The target is an antibiotic biosynthesis monooxygenase from Actinomycetes, or possibly one domain of it. The site considered here spans the sides of several strands and the loops and helices next to them, a surface that mixes charged residues with small nonpolar ones.

Target sequence: MVLEVALIDVVPGSEDAMAAAYGEARTVITAAEGCRSARMTRGVETPDRFVLLVEWDSVEAHEAFRASEAFGRWRALIGPHFAGPPRVEHFTDV

Starting nanobody: QVQLVESGGGLVQAGGSLRLSCAASGFTFPILFVAWYRQAPGKEREWVAAIVSRNGALRYADSVKGRFTISRDNAKNTVYLQMNSLKPEDTAVYYCNVRAWVGPLTSGSYWGQGTQVTVSA

The predicted pose of the binder on its target:
């Protein structure tokens, strides 16, 4: 199991629309094979900075999602609100 | 060494125009967007306009659409806010904000010192 941490800078003024779009997009990513959970968070200090937290069975499961047609639907829903590419790393429990 | 300097504020009568400038220097990182914010006395800072770097998209808050125009002069590393048909409600300190890609799992948010805009009735 790995935790995906994705830092997403959102276009200013789109923060509420991003949060709403995630409400629809959540079902796309949580239905992906090997996805255990997904959680989108919004910065308190910097409200246009979002962090997506996704538990995957493995890094390979996440990469398979990124190669899938479902990823296209995910990006169509939330991608218009990104100010640039998300920055992504994977972590394991200590 | 990152610096943002706003200028062009002042006192103007309602219906008038001002052009704000934000001159940027010292950036060695990719810029994600440049934005203008404003803060009126006793109010929260609010977003006004932005240029998104990846596609050049221009974005405006509903309260300024049709009156304000954001633009960029790449040769001068300067972003402008042309403010037309000014209203007393536009009175605020205007801030330039730059978001930059400074490293993994982080981005830098840089603010200028602000420039005062005062619109009299």
């Amino acid at each position: 199991m790995v935790l995906e941490v994705a830092l997403i800078d959102v276009v200013p003024g789109s923060e509420d629309a991003m949060a709403a779009a995630y409400g629809e997009a959540r079902t796309v990513i949580t239905a992906a094979e090997g996805c255990r959970s997904a959680r989108m968070t919004r910065g308190v200090e910097t409200p246009d900075r979002f962090v997506l937290l996704v538990e995957w069975d493995s890094v390979e499961a996440h990469e398979a999602f990124r190669a899938s047609e479902a990823f296209g639907r995910w990006r169509a829903l939330i991608g218009p609100h990104f100010a640039g590419p998300p920055r992504v790393e994977h972590f394991t429990d200590v | 060494q990152v610096q943002l300097v706003e200028s062009g504020g002042g006192l103007v009568q309602a219906g008038g125009s001002l052009r704000l400038s934000c001159a940027a220097s010292g950036f060695t990182f990719p810029i994600l967007f440049v934005a203008w914010y404003r803060q009126a006395p006793g109010k929260e800072r609010e977003w006004v306009a932005a240029i998104v770097s990846r596609n050049g998209a221009l974005r405006y808050a509903d309260s300024v659409k049709g009156r304000f125009t954001i633009s960029r002069d790449n040769a001068k590393n300067t972003v402008y806010l042309q403010m037309n048909s000014l209203k007393p409600e536009d009175t605020a300190v205007y801030y330039c904000n730059v978001r930059a890609w400074v490293g993994p799992l982080t981005s830098g948010s840089y603010w200028g010192q602000g420039t005062q805009v005062t619109v009299s009735a």

Residues are numbered sequentially along each chain, without an antibody numbering scheme. None of these binders has been made or tested, and every structure and binding effect is a prediction.

In the starting model, the nanobody's CDR1 and CDR2, with framework Trp47, cover target Val11, Pro12, Gly13 and Ala83. CDR3 lies along the strands that carry target Asp9, Arg49, Arg87 and Glu89. Each variant is compared with the parent sequence, the best design so far, and its replacements are kept only if it improves on that parent.

R99H is predicted to be very harmful. In the parent, Arg99 of CDR3 forms salt bridges with target Asp9 and Asp48, despite the like charge of target Arg49 nearby. Histidine is shorter and mostly neutral, so it probably cannot serve this acidic pair, and no reliable binding pose emerges.

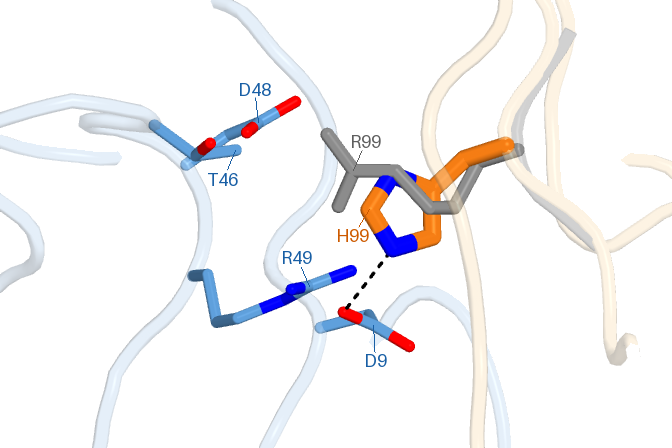
R99H beside target Asp9, Asp48 and Arg49, with the old side chain in gray, the new one in orange and target residues in blue. Each close-up shows one of several predicted models, with close polar atoms joined by dashes; the text goes by what most predictions agree on, which may be fewer bonds.

R59L+S107Y is expected to be a much weaker binder. Arg59 in CDR2 normally rests on target Val11 and hydrogen-bonds to Ser14, while Ser107 in CDR3 hydrogen-bonds to target Asp9 and Arg49. Leucine has no polar tip and tyrosine is far bulkier than serine, so either could explain why the complex no longer takes a definite shape.

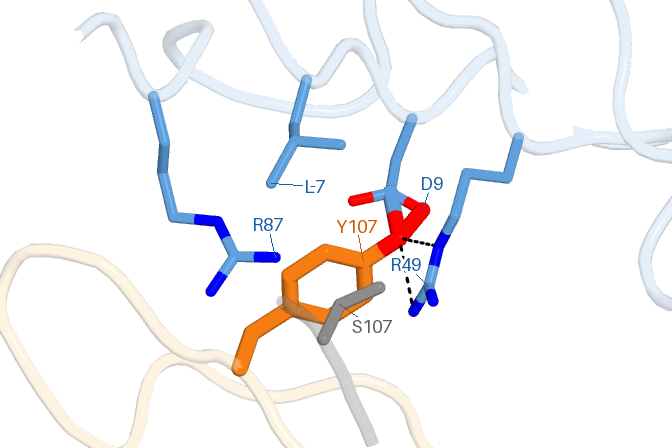
S107Y with target Leu7, Asp9, Arg49 and Arg87.

F33Y+R99P+S107L is predicted to destabilize the complex severely. Phe33 of CDR1, which lies against target Pro12 and Ala83, gains a hydroxyl, while CDR3 gives up the charge at 99 and the hydroxyl at 107. Losing these partners for target Asp9 is a plausible reason that the binder cannot be placed with confidence.

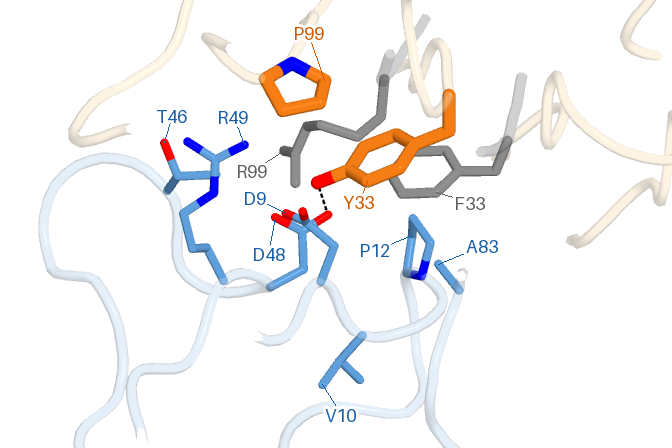
F33Y and R99P near target Asp9, Pro12, Asp48 and Ala83.

F33Y+S107E is expected to reduce affinity sharply, leaving the pose uncertain even with the binder's Arg99 intact. Glutamate could in principle pair with target Arg49, but it also brings a longer, negative side chain close to target Asp9. The tyrosine's share cannot be separated out.

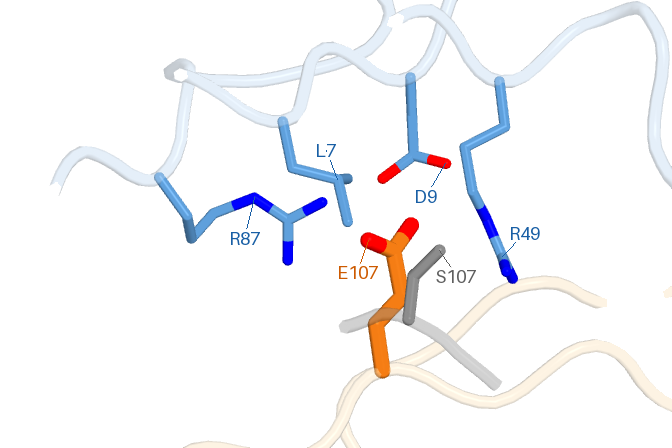
S107E laid onto the parent's pose, with target Asp9 and Arg49.

G103V+L105R+T106Y is predicted to be harmless, though no improvement, so the parent stays. At CDR3 position 105, leucine's packing on target Val5, Glu89 and Phe91 gives way to an arginine that leans on target Arg87 and hydrogen-bonds to the backbone of Val88. Tyr106 loses threonine's backbone bond to target Arg87 but lies against Leu7 and Arg49, hydrogen-bonding to the latter. Val103 makes no lasting contact. The gains and losses appear to cancel.

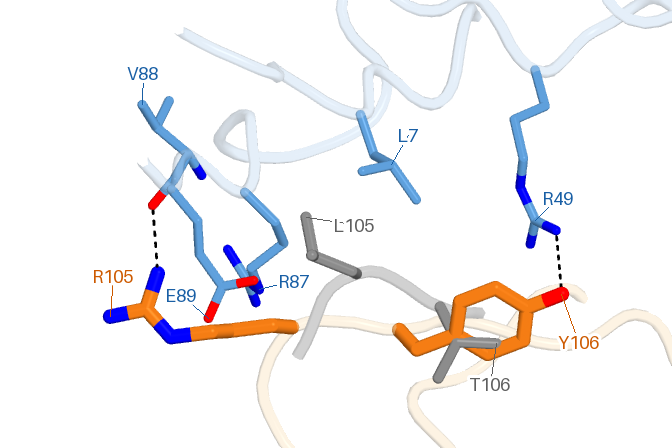
L105R and T106Y with target Leu7, Arg49, Arg87 and Val88, the old binder laid onto the new pose.

S107Q alone is predicted to be very harmful, with no dependable pose. Glutamine can donate and accept hydrogen bonds, so polarity is evidently not enough. Serine's short reach probably lets it bond to target Asp9 and Arg49 while the binder's backbone stays close enough to bond to Arg49 too.

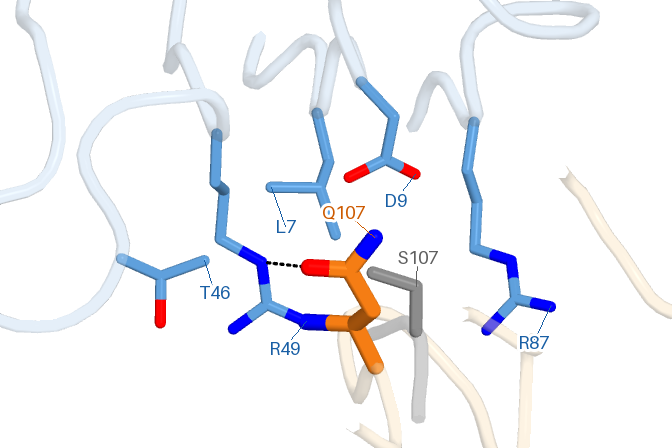
S107Q with target Leu7, Asp9 and Arg49.

F33M+T106I is expected to weaken binding greatly, and the model finds no settled arrangement. Methionine replaces the flat ring over target Pro12 and Ala83 with a flexible chain. Since Thr106 bonds to target Arg87 through its backbone, which isoleucine retains, the missing ring is the more obvious suspect, although neither replacement is isolated.

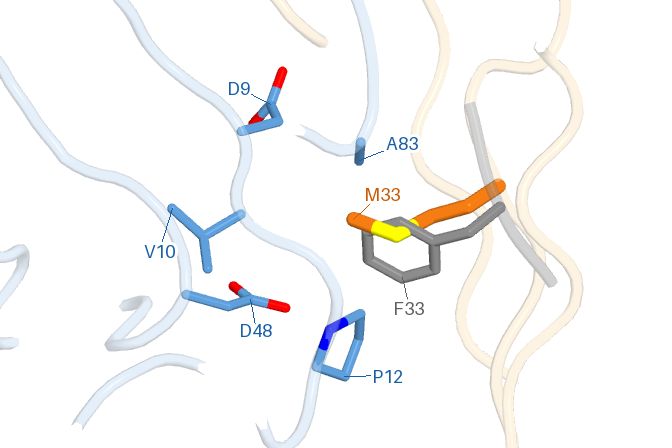
F33M with target Pro12, Asp48 and Ala83.

R99D is predicted to destabilize the complex drastically. It puts a negative charge where arginine bridged target Asp9 and Asp48. Any attraction to target Arg49 seems too little to offset that, and no convincing pose remains.

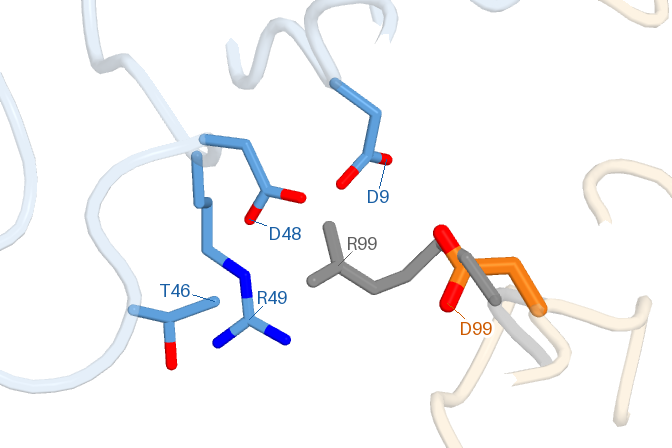
R99D laid onto the parent's pose, with target Asp9, Asp48 and Arg49.

R54Y+R99E is also expected to be a far weaker binder, without a clear pose. Glutamate at 99 reaches farther than aspartate but presents the same charge to the target's acidic pair. Replacing Arg54 in CDR2, which hydrogen-bonds to the backbone of target Phe82, may add to the cost.

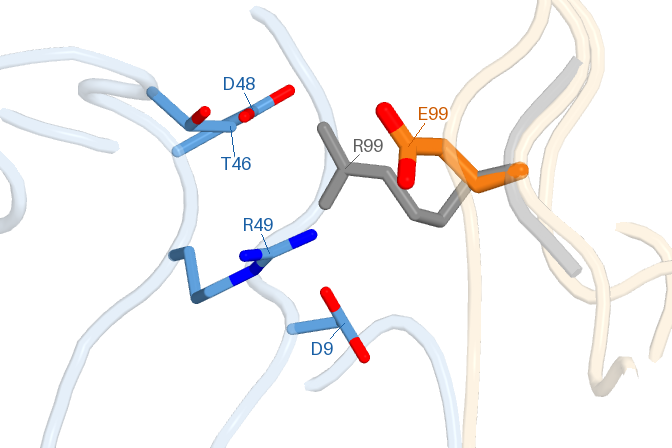
R99E laid onto the parent's pose, with target Asp9, Asp48 and Arg49.

W101S+S107D is expected to reduce affinity, though the binder still has a defined pose. Ser101 hydrogen-bonds to target Arg87 where tryptophan covered Pro85 and Arg87. Asp107 forms a salt bridge with target Arg49 in place of serine's hydrogen bonds to Asp9 and Arg49. Elsewhere in CDR3, Pro104 comes to rest on target Glu89, and Thr106 loses its backbone bond. The new contacts apparently do not repay the old ones.

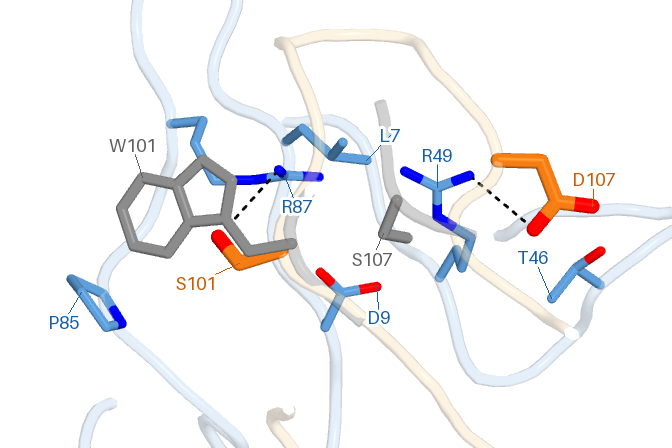
W101S and S107D with target Asp9, Arg49, Pro85 and Arg87.

A50L+L105W is predicted to be very harmful. Both replacements add bulk at existing contacts, Ala50 of CDR2 against target Pro12 and Leu105 against target Val5, Glu89 and Phe91. Crowding at either is possible, but there is no trustworthy pose to show it.

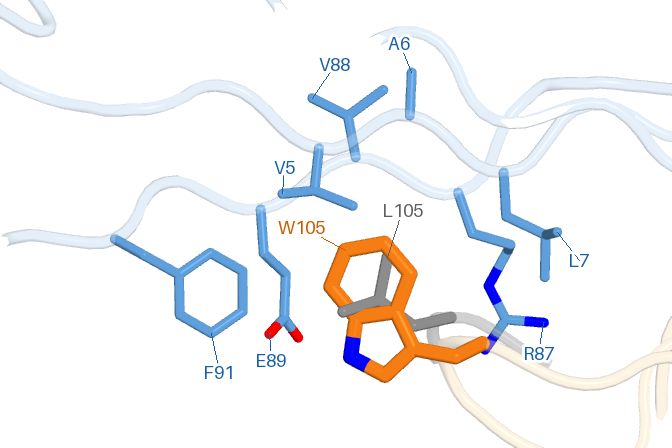
L105W with target Val5, Glu89 and Phe91.

F33H+A35V is predicted to destabilize the complex strongly, leaving its geometry unresolved. Histidine offers target Pro12 and Ala83 a smaller, more polar ring. The binder's Ala35 only grazes that proline, and a branched valine may disturb the packing beside it.

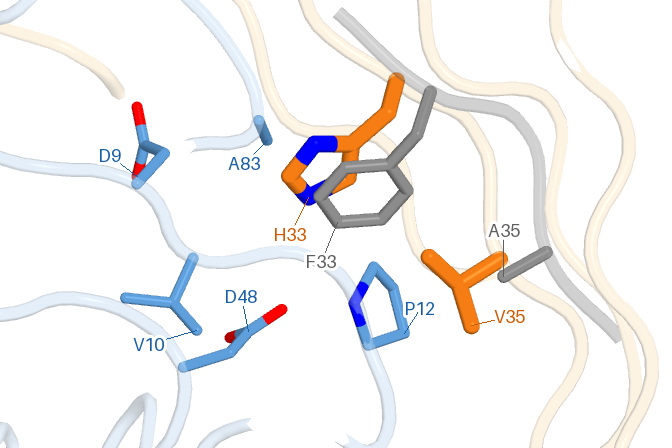
F33H and A35V near target Pro12 and Ala83.

V52I+G103S+L105R is expected to enhance affinity, and it becomes the parent sequence. Ile52 in CDR2 keeps valine's contact with target Val11, and Ser103 has no steady partner. Arg105 gives up target Val5 and Phe91 but lies along Glu89 and forms a salt bridge with it. Its backbone also bonds to target Arg87, a contact that Thr106 loses, while the binder's Arg54 gains a hydrogen bond to the backbone of target Pro80. The salt bridge is an appealing explanation, since the earlier Arg105 variant lacked it and gained nothing, but the accompanying replacements differ too.

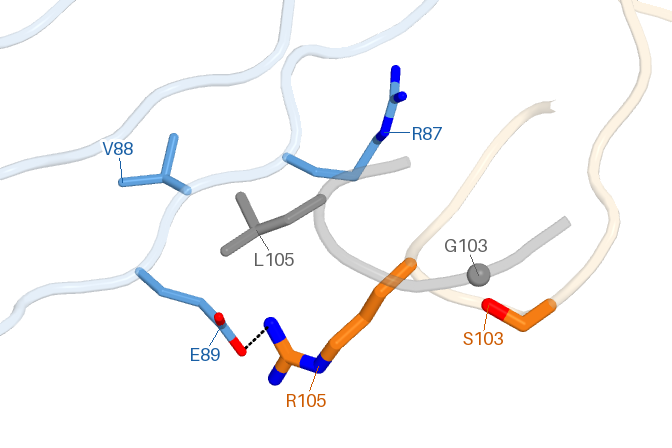
L105R and G103S with target Arg87, Val88 and Glu89, the old binder laid onto the new pose.

R59S+R99K+S109I is expected to bind much more weakly than this new parent, and its placement is unreliable. Lysine keeps the charge at 99 but lacks arginine's broad, branched head, which may be needed to span target Asp9 and Asp48. Serine also shortens the side chain resting on target Val11, and isoleucine enlarges one that only brushed target Thr46.

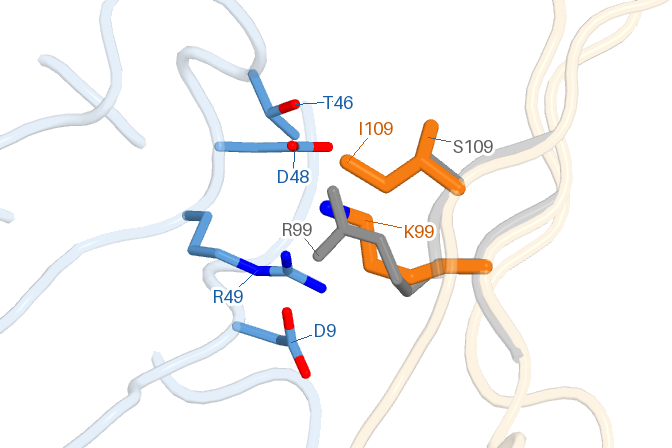
R99K and S109I laid onto the parent's pose, with target Asp9, Thr46 and Asp48.

L32R+R59Y+R105K is predicted to be highly harmful. It alters the CDR1 leucine lying on target Asp9, the CDR2 arginine on target Val11 and the CDR3 arginine paired with target Glu89. Each swap looks chemically reasonable, yet no firm pose results, and the contacts do not identify the cause.

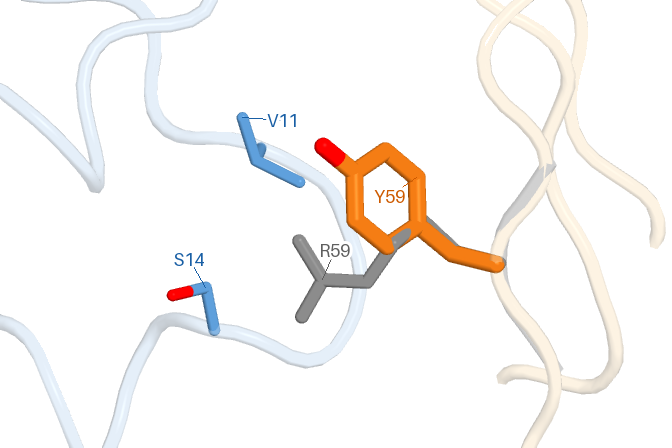
R59Y laid onto the parent's pose, with target Val11 and Ser14.

I52R+R99K is expected to reduce affinity steeply, again without a credible pose. A long, charged side chain replaces the isoleucine against nonpolar target Val11, and lysine faces the target's acidic pair. The result fits a specific need for arginine at 99, though lysine is never tried alone.

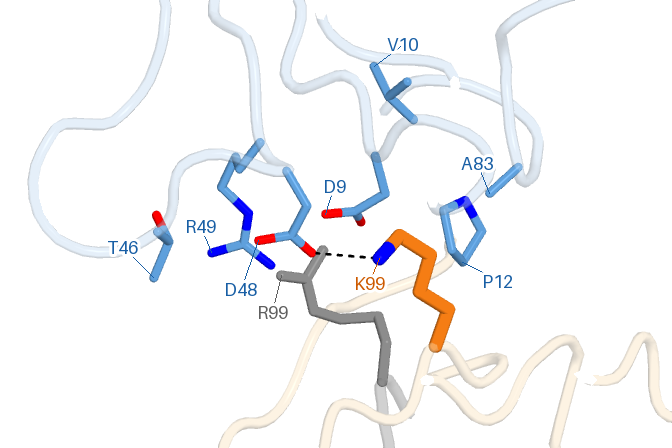
R99K with target Asp9, Asp48 and Arg49.

L32V+S109F is predicted to destabilize the complex greatly, and the docking becomes uncertain. Valine may be too short to keep leucine's contact with target Asp9, while phenylalanine may not fit near target Thr46.

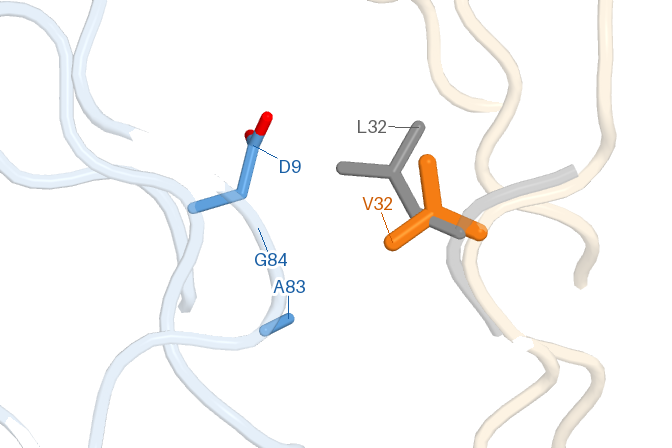
L32V laid onto the parent's pose, with target Asp9, Ala83 and Gly84.

F33W+I52L is expected to be a stronger binder, and both replacements carry forward. Trp33 still covers target Pro12 and Ala83 and now reaches Asp48, while Leu52 maintains the contact with target Val11. The binder's Arg99 no longer packs against target Asp9 but retains its salt bridges. The broader ring plausibly helps, although leucine may contribute as well.

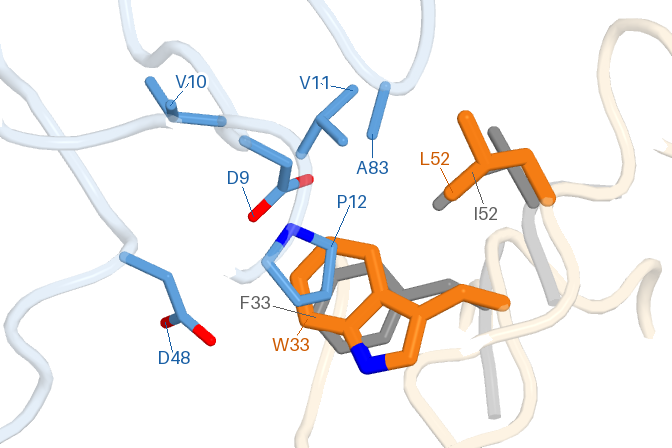
F33W and I52L with target Val11, Pro12, Asp48 and Ala83.

G108V is predicted to be helpful and is kept. Like the glycine before it, this CDR3 valine hardly meets target Arg49, so its own contacts do not explain the gain. Elsewhere, the binder's Leu32 gains a contact with target Ala83. Valine may restrict the loop's flexibility, but that is conjecture.

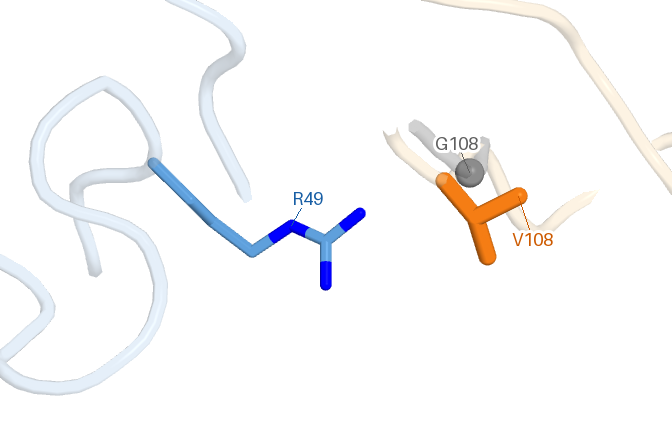
G108V beside target Arg49.

That variant is the best overall. It differs from the start by F33W+V52L+G103S+L105R+G108V, has a confidently modelled interface and is expected to be a much stronger binder.

Final nanobody: QVQLVESGGGLVQAGGSLRLSCAASGFTFPILWVAWYRQAPGKEREWVAAILSRNGALRYADSVKGRFTISRDNAKNTVYLQMNSLKPEDTAVYYCNVRAWVSPRTSVSYWGQGTQVTVSA

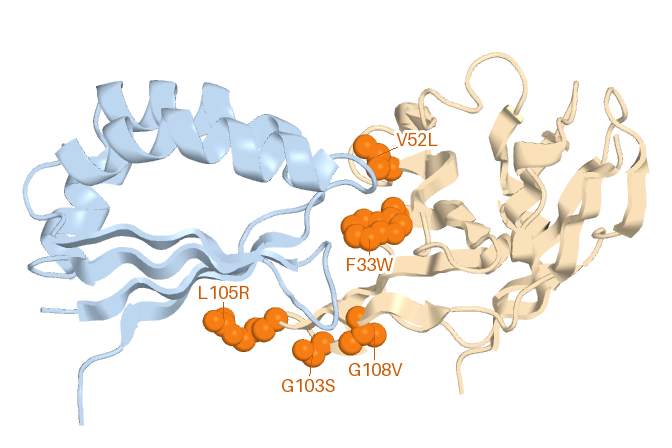
The final complex, with the target in pale blue, the binder in pale orange and side chains that differ from the start as orange spheres.

The predictions favor a binder that meets target Asp9, Asp48 and Arg49 with arginine at 99 and a small serine at 107. These positions have the clearest evidence, since single replacements at either are very harmful in the models. Around target Val11, Pro12 and Ala83, the preference appears to be a broad aromatic such as tryptophan at binder position 33, aliphatic side chains at 32 and 52, and alanine at 50, alongside Trp47. The best model also uses Arg54 against the target backbone, Arg59 on target Val11, Trp101 on target Arg87 and Arg105 paired with target Glu89, with valine favored over glycine at 108. The predictions argue against acidic or shorter residues at 99 and longer ones at 107. They also caution against added bulk at 35, 50 and 109, though those changes appear only in combination.